A minibinder for a Coprococcus DUF402 protein

The starting design was a 72-residue helical minibinder that laid its first helix across a DUF402 domain-containing protein from Coprococcus, with its second and fourth helices adding contacts. All structures and effects on binding described here were inferred by computation, not observed.

Target sequence: MPRGKKLLNYIIEVKNMLTEYKGQIYNAEIQGNNICIWKYIPVKGFEKVVTRRGLTYYEKTVDMSEVGPFYSVTFIVFKDKMKFTVKSFLNGKIEVICDDREYAETHGLSEVEHGVWCAQKQVDYFDKIQLIKSIENSDEKESKELSVNEFIEAWRIYVKEVGI

Starting binder: MKKYEGNRIFTREQVINAIFIGSMFEGVTDEEAEEALEIVEETGKEEFTEEEIEEYFPDIIDNLMEVLDAIR

Structure prediction before any mutation:
């Protein structure tokens, strides 16, 4: 895992870049002319890295030609006419990030960073749920509306792909 | 009240990783993660049962187990 990723979700959306390498999905970061791919579980042929605080991950540097397109996945929920990025989901509750001060102050959201508010709501509080896949270096975005059950499954898959 | 009474055993590496991943994706704050890492260090344990994880990290247990369940 490249340095600094833990602190980069302070403003907007939690994004991790993903790519496909030899039929499997990995976390990815561009490093000059090469790509660093990794997982948080052992992978044959990958190098084990342990950080100062004991975070362990398994990485490999590969050529850009060996991987698929780079993309990110974002979950968006809607309430009334406002949309919010899903930060986390646990036990039926979605934590959202809001950058609209008027909405946040009107609805009593907690400010966690300057200009960033958070709230937790039951998943059925929201009117609509979207999954957005954004291709790096492209204006192309793929979006899909999800039912609550589809969201629960998609989130579990997402955490497994980017967090494990 | 205990939610996690299974016999699964997780290594120290897996628990530390779950704390960091929980901080990245599952709503564990930086302060909660730092405290949890200190607890792991203080125990000196190389393996944790599900019950021990809940005992040591009651305030973030659901966050941690979401990640640990996915590791398998």
């Amino acid at each position: 895992m490249p340095r600094g990723k833990k602190l980069l979700n302070y403003i907007i959306e939690v994004k991790n870049m993903l790519t496909e390498y030899k039929g499997q999905i990995y976390n990815a970061e561009i490093q000059g002319n090469n790509i660093c791919i990794w997982k948080y579980i052992p992978v044959k042929g990958f190098e084990k890295v342990v950080t100062r605080r004991g975070l362990t991950y398994y990485e490999k540097t590969v050529d850009m030609s060996e991987v698929g397109p780079f993309y990110s996945v974002t979950f968006i929920v809607f309430k009334d006419k406002m949309k919010f990025t899903v930060k986390s989901f646990l036990n039926g509750k979605i934590e959202v990030i809001c950058d609209d001060r008027e909405y946040a102050e009107t609805h009593g959201l907690s400010e966690v960073e300057h200009g960033v508010w958070c709230a937790q709501k039951q998943v059925d509080y929201f009117d609509k749920i979207q999954l957005i896949k954004s291709i790096e270096n492209s204006d192309e975005k793929e979006s899909k509306e999800l039912s609550v059950n589809e969201f629960i499954e998609a989130w579990r898959i997402y955490v497994k792909e980017v967090g494990i | 009240m205990k939610k996690y009474e299974g016999n699964r055993i997780f290594t120290r590496e897996q628990v530390i990783n779950a704390i960091f991943i929980g901080s990245m994706f599952e709503g564990v704050t930086d302060e909660e993660a730092e405290e949890a890492l200190e607890i792991v260090e203080e125990t000196g344990k190389e393996e944790f049962t599900e019950e021990e994880i809940e005992e040591y990290f009651p305030d973030i247990i659901d966050n941690l187990m979401e990640v640990l369940d996915a590791i398998r």

Along helix 1, binder E13, I16, N17 and F20 met a target patch comprising Y40, K48, R53 to T56 and Y58, while binder I21 and F25 reached the target's C-terminal helix. On helix 2, binder E34 paired with target R53. Helix 4 touched target I41, L90, N91 and I164. Every replacement below was made in the binder, starting from the incumbent, the best design up to that point.

1. The first design carried F20H+D62P. F20 had rested against target R53 and L55, and D62 had hydrogen-bonded to target N91. Predicted affinity was lower, so the start remained the incumbent. H20 bonded to the backbone of target R53, but P62 made no steady contact, and the binder shifted, losing hydrogen bonds to target Y40 and Y58. Either the more polar ring or a proline within helix 4 could have been responsible.

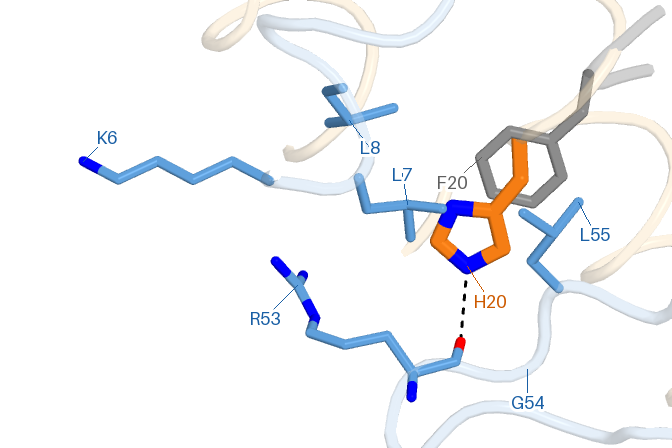
F20H near target R53, G54 and L55, with the old side chain gray, the new one orange and target residues blue. Each close-up shows one of several predicted models, with close polar atoms joined by dashes; the description keeps to bonds found in a majority of the models.

2. F20Y+E38D altered the same ring beside target R53 and L55, along with a helix 2 glutamate that had no steady partner. Predicted affinity rose, and this design became the incumbent. Y20 kept target L55, while binder D38 and E41 formed salt bridges to target R53 and binder L37 packed against it. Helix 2 gathering around that arginine plausibly supplied the gain.

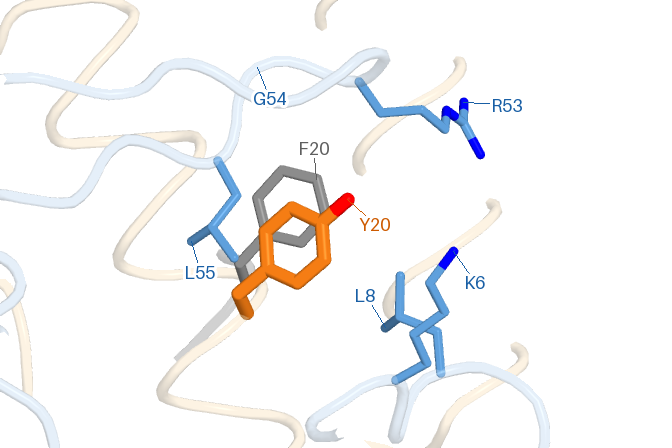
F20Y beside target L8, R53 and L55.

3. In E26H+R72Q, the glutamate had leaned on target V159 and the terminal arginine had no lasting contact. The pair gave higher predicted affinity and was carried forward. H26 only grazed target S88 to L90 and V159, and Q72 stayed free. Nearby, however, binder F25 gained a backbone-to-backbone hydrogen bond with target F89, and S23 a backbone bond to target K87, suggesting that the end of helix 1 was better seated.

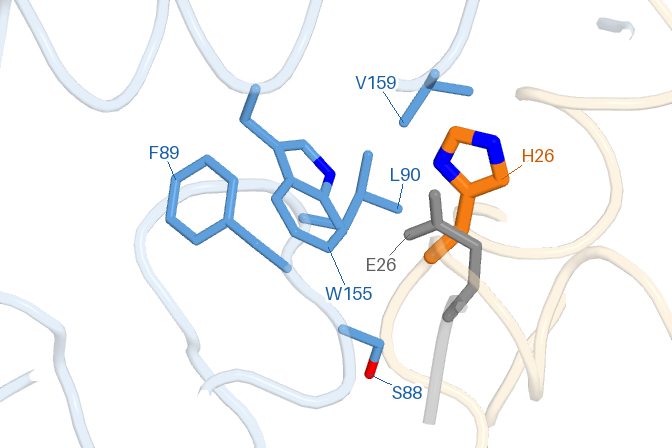
E26H with target S88, F89, L90 and V159.

4. Next came S23G+E41F, at residues that had bonded to target K87 and R53, respectively. Predicted affinity was essentially unchanged, and the incumbent stayed. G23 brushed target L8, and F41 lay against target R53. An aromatic ring can pack along arginine, which may have offset the lost salt bridge.

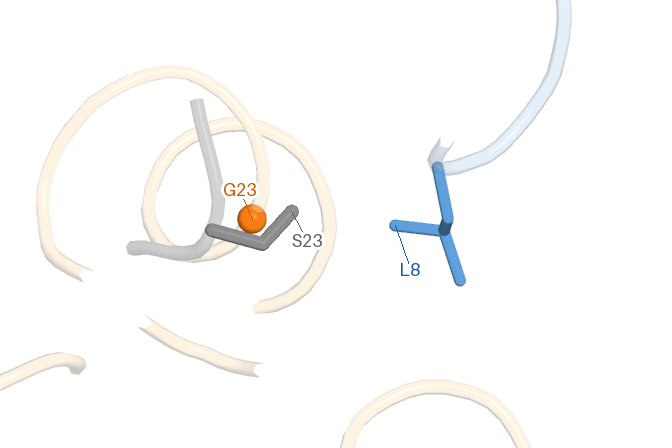
S23G next to target L8.

5. E13D+Y20E shortened the glutamate contacting target K48 and T56 and replaced the tyrosine lying on target L8 and L55. Predicted affinity fell sharply, and the design was dropped. D13 kept the bridge to target K48 and E20 made one to target R53, yet the backbone bonds to target K87 and F89 disappeared. A carboxylate was probably a poor substitute for a ring among leucines, though the two replacements were not separated.

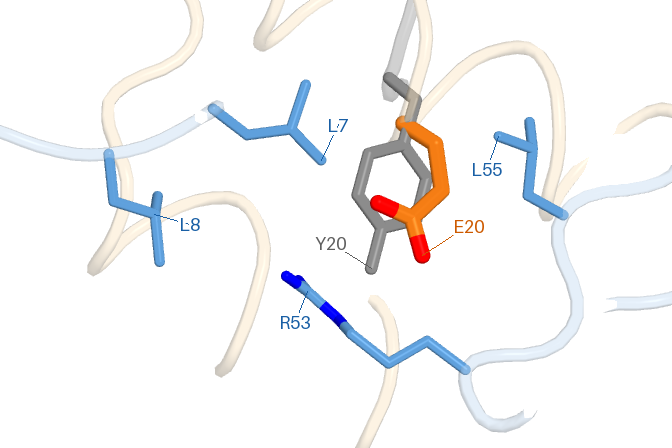
Y20E among target L7, L8, R53 and L55.

6. M1G+V28I changed two loop residues: M1 had no steady contact, and V28 had skimmed target K87, S88 and E95. With lower predicted affinity, this design was set aside. Neither new residue held the target, and backbone bonds from binder F25 and G27 to target W155 and Q120 were lost. The loop after helix 1 may have been displaced.

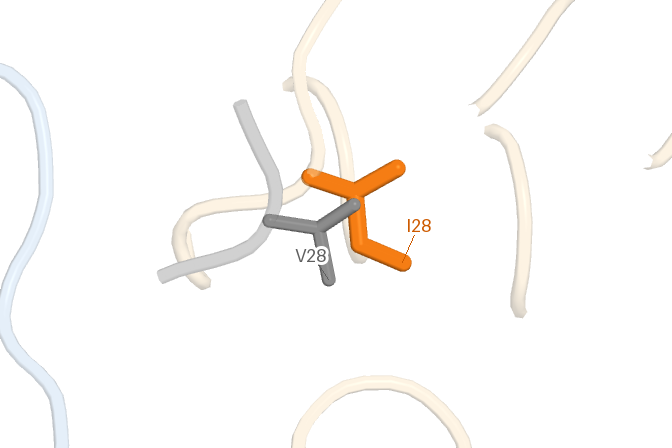
V28I, with no target residue near enough to draw.

7. F25Q+E31N involved a phenylalanine nestled among target W155, Y158, V159 and V162, and a glutamate without a partner. Predicted affinity was far lower, leaving the incumbent in place. Q25 retained only target V159 and lost its backbone bonds, while N31 remained free. Removing the ring from this hydrophobic patch was the likely cost.

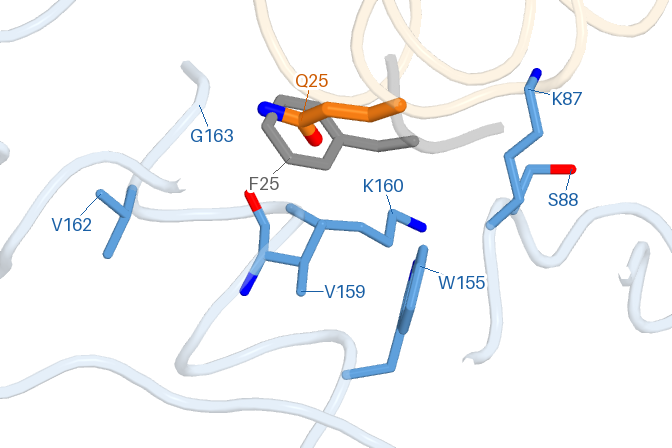
F25Q facing target W155, V159 and V162.

8. Before D30E+N63Q, D30 had formed a salt bridge with target K87 and N63 had touched target L90. Predicted affinity came out higher, making this the new incumbent. E30 merely grazed target K6, and Q63 stayed on target L90, now joined by binder H26. Binder N17 and I21 regained target Y40 and G163, but several backbone bonds vanished. This mixed exchange did not clearly explain the gain.

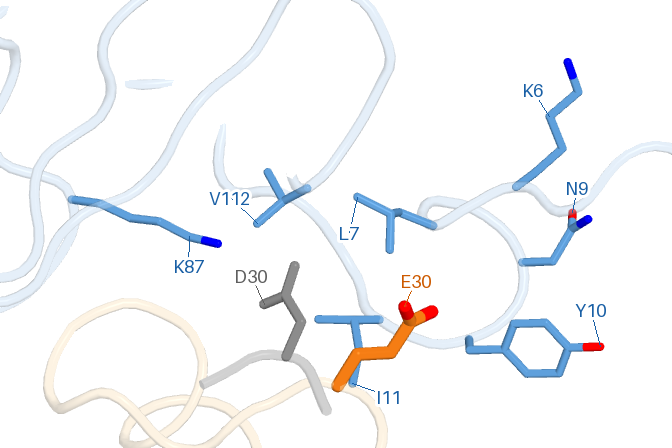
D30E near target K6, Y10 and K87.

9. E30K+Q63K put lysines at the same positions, previously in light contact with target K6 and packed against target L90. This lowered predicted affinity and was not kept. K30 found no partner, and although K63 still touched target L90, binder H26 no longer did. Added positive charge near the target's lysines may have been unfavorable.

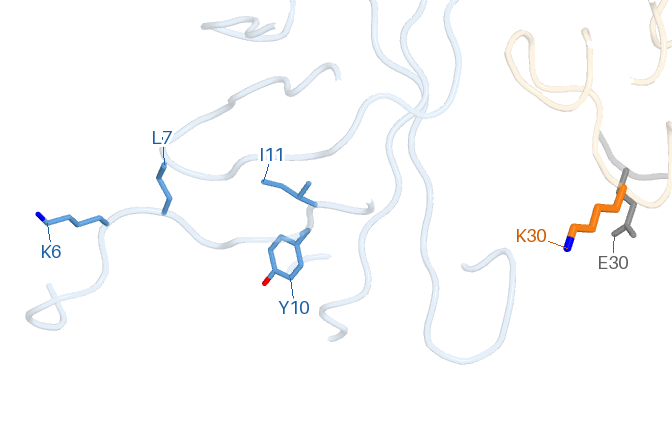
E30K with target K6, L7, Y10 and I11.

10. E13D+I16S shortened two helix 1 side chains. E13 had engaged target K48, T56 and Y58, and I16 had covered target G54. A large drop in predicted affinity followed, and the incumbent held. D13 kept only its salt bridge, and S16 scarcely reached the glycine. Glycine leaves the backbone open to a bulky neighbor, so losing the isoleucine's cover probably mattered.

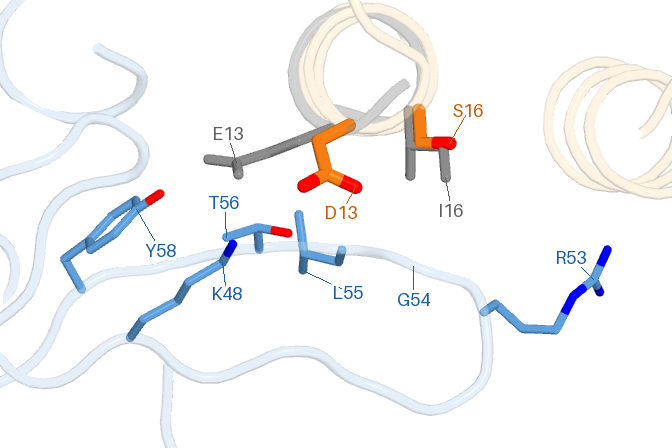
E13D+I16S against target K48, G54, T56 and Y58.

11. Y20F+S23T restored phenylalanine where tyrosine had met target L55, and changed a serine that by now lacked a steady contact. Predicted affinity stayed about level, so neither was adopted. F20 touched target R53 and L55, and T23 remained free. The tyrosine hydroxyl seemed dispensable, pointing to E38D as the likelier contributor in design 2.

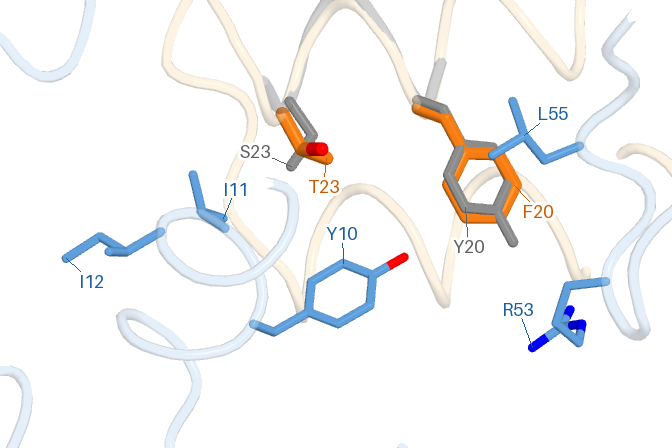
Y20F+S23T with target I12, R53 and L55.

12. In Y20V+I71Y, the old residues had rested on target L55 and I164, respectively. The design had much lower predicted affinity and was discarded. V20 still reached target L55, while Y71 lay on target I41. Valine offers less surface than a ring and suits helices less well, though the added bulk on helix 4 could also have hurt.

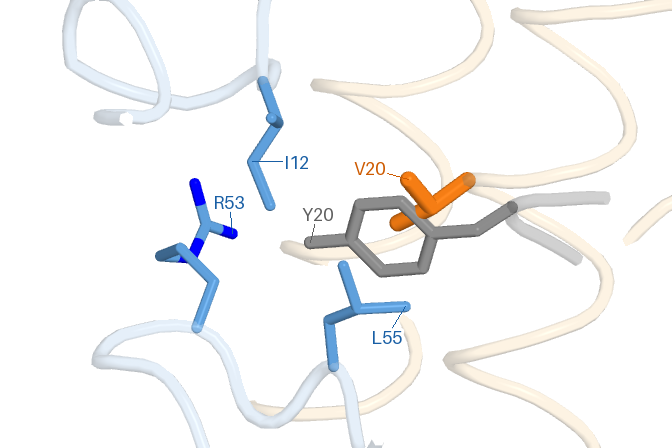
Y20V beside target I12, R53 and L55.

13. E41N+Q63F replaced a salt-bridge partner of target R53 and the glutamine on target L90. Predicted affinity dropped steeply, and the incumbent remained. N41 lost contact. F63 stayed on target L90, but binder H26 left it, and the backbone bond to target F89 broke. Unlike the phenylalanine in design 4, asparagine offered no packing in place of the bridge, and F63 may also have crowded the end of helix 1.

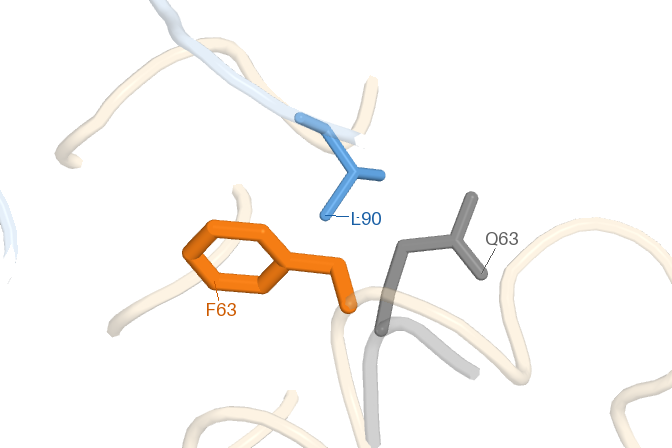
Q63F next to target L90.

14. F25E+E30V changed the ring on the target's C-terminal helix and the glutamate grazing target K6. Predicted affinity was lower, and the pair was left behind. V30 picked up target L8 and N9, but E25 held only target V159, without the bond to target F89. As with glutamine, a polar side chain apparently could not stand in for the ring.

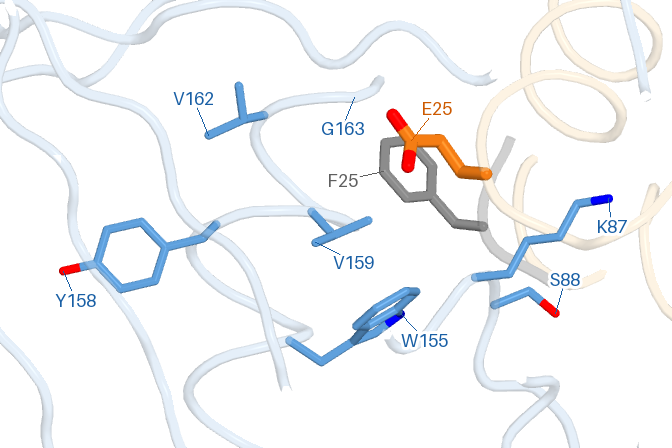
F25E facing target W155, Y158, V159 and V162.

15. E13D+A33R combined a change at the glutamate touching target K48, T56 and Y58 with one at an alanine lacking steady contacts. There was little change in predicted affinity, and the incumbent was retained. D13 kept only target K48, R33 found no partner, and binder E34 bridged to target R53. Unless that bridge masked a loss, aspartate was tolerated, implicating Y20E and I16S in designs 5 and 10.

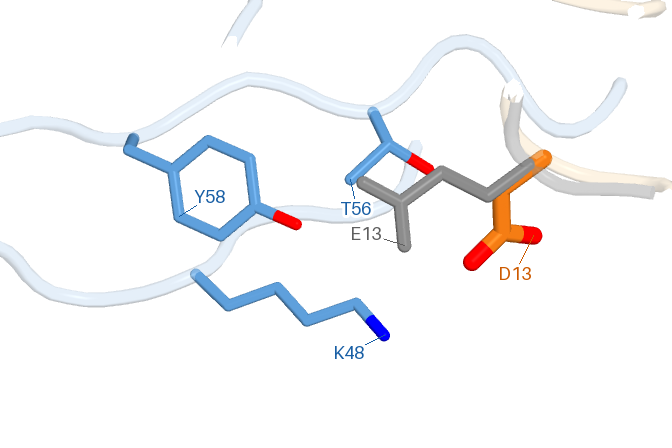
E13D with target K48, T56 and Y58.

16. I21T+D38A replaced the isoleucine on target G163 and the aspartate paired with target R53. Predicted affinity was far lower, and neither was kept. Both new residues made only glancing contacts, and binder N17 lost its bond to target Y40. Binder E34 took up target R53, apparently without making good the lost packing and salt bridge.

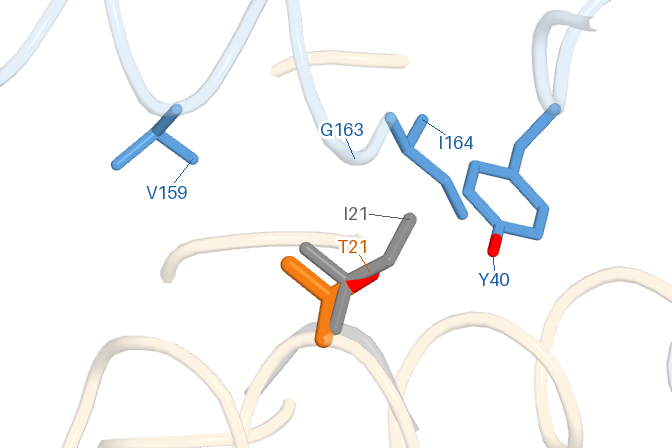
I21T near target Y40, V159, G163 and I164.

The best overall was design 8, carrying F20Y+E26H+D30E+E38D+N63Q+R72Q. Its predicted affinity was far higher than the start's, and its interface was modelled with confidence.

Final binder: MKKYEGNRIFTREQVINAIYIGSMFHGVTEEEAEEALDIVEETGKEEFTEEEIEEYFPDIIDQLMEVLDAIQ

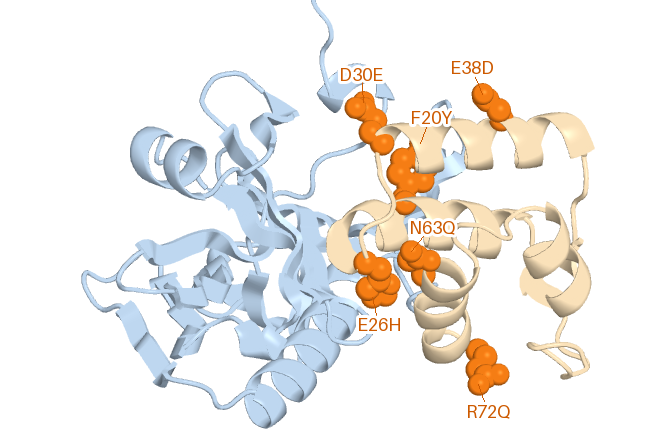
The final complex, with the target pale blue, the binder pale orange and side chains differing from the start as orange spheres.

The predictions favored a binder anchored through helix 1: phenylalanine at 25 against target W155, Y158, V159 and V162, tyrosine or phenylalanine at 20 on target L55, and isoleucines at 16 and 21 over target G54 and G163. Polar contacts framed this packing, with an acid at binder 13 for target K48, binder N17 bonded to the backbone of target Y40 and T56, and the backbone of binder F25 paired with target F89.

Target R53 was best served by binder L37, an aspartate at 38, and glutamate or possibly an aromatic ring at 41, while target L90 accommodated binder H26, Q63 and E66. The predictions disfavored small or polar substitutes for the hydrophobic anchors and loss of contact with target R53, as well as designs with isoleucine at binder 28, proline at 62, lysines at 30 and 63, or phenylalanine at 63. Because replacements always came in pairs, each single-position preference remained an inference.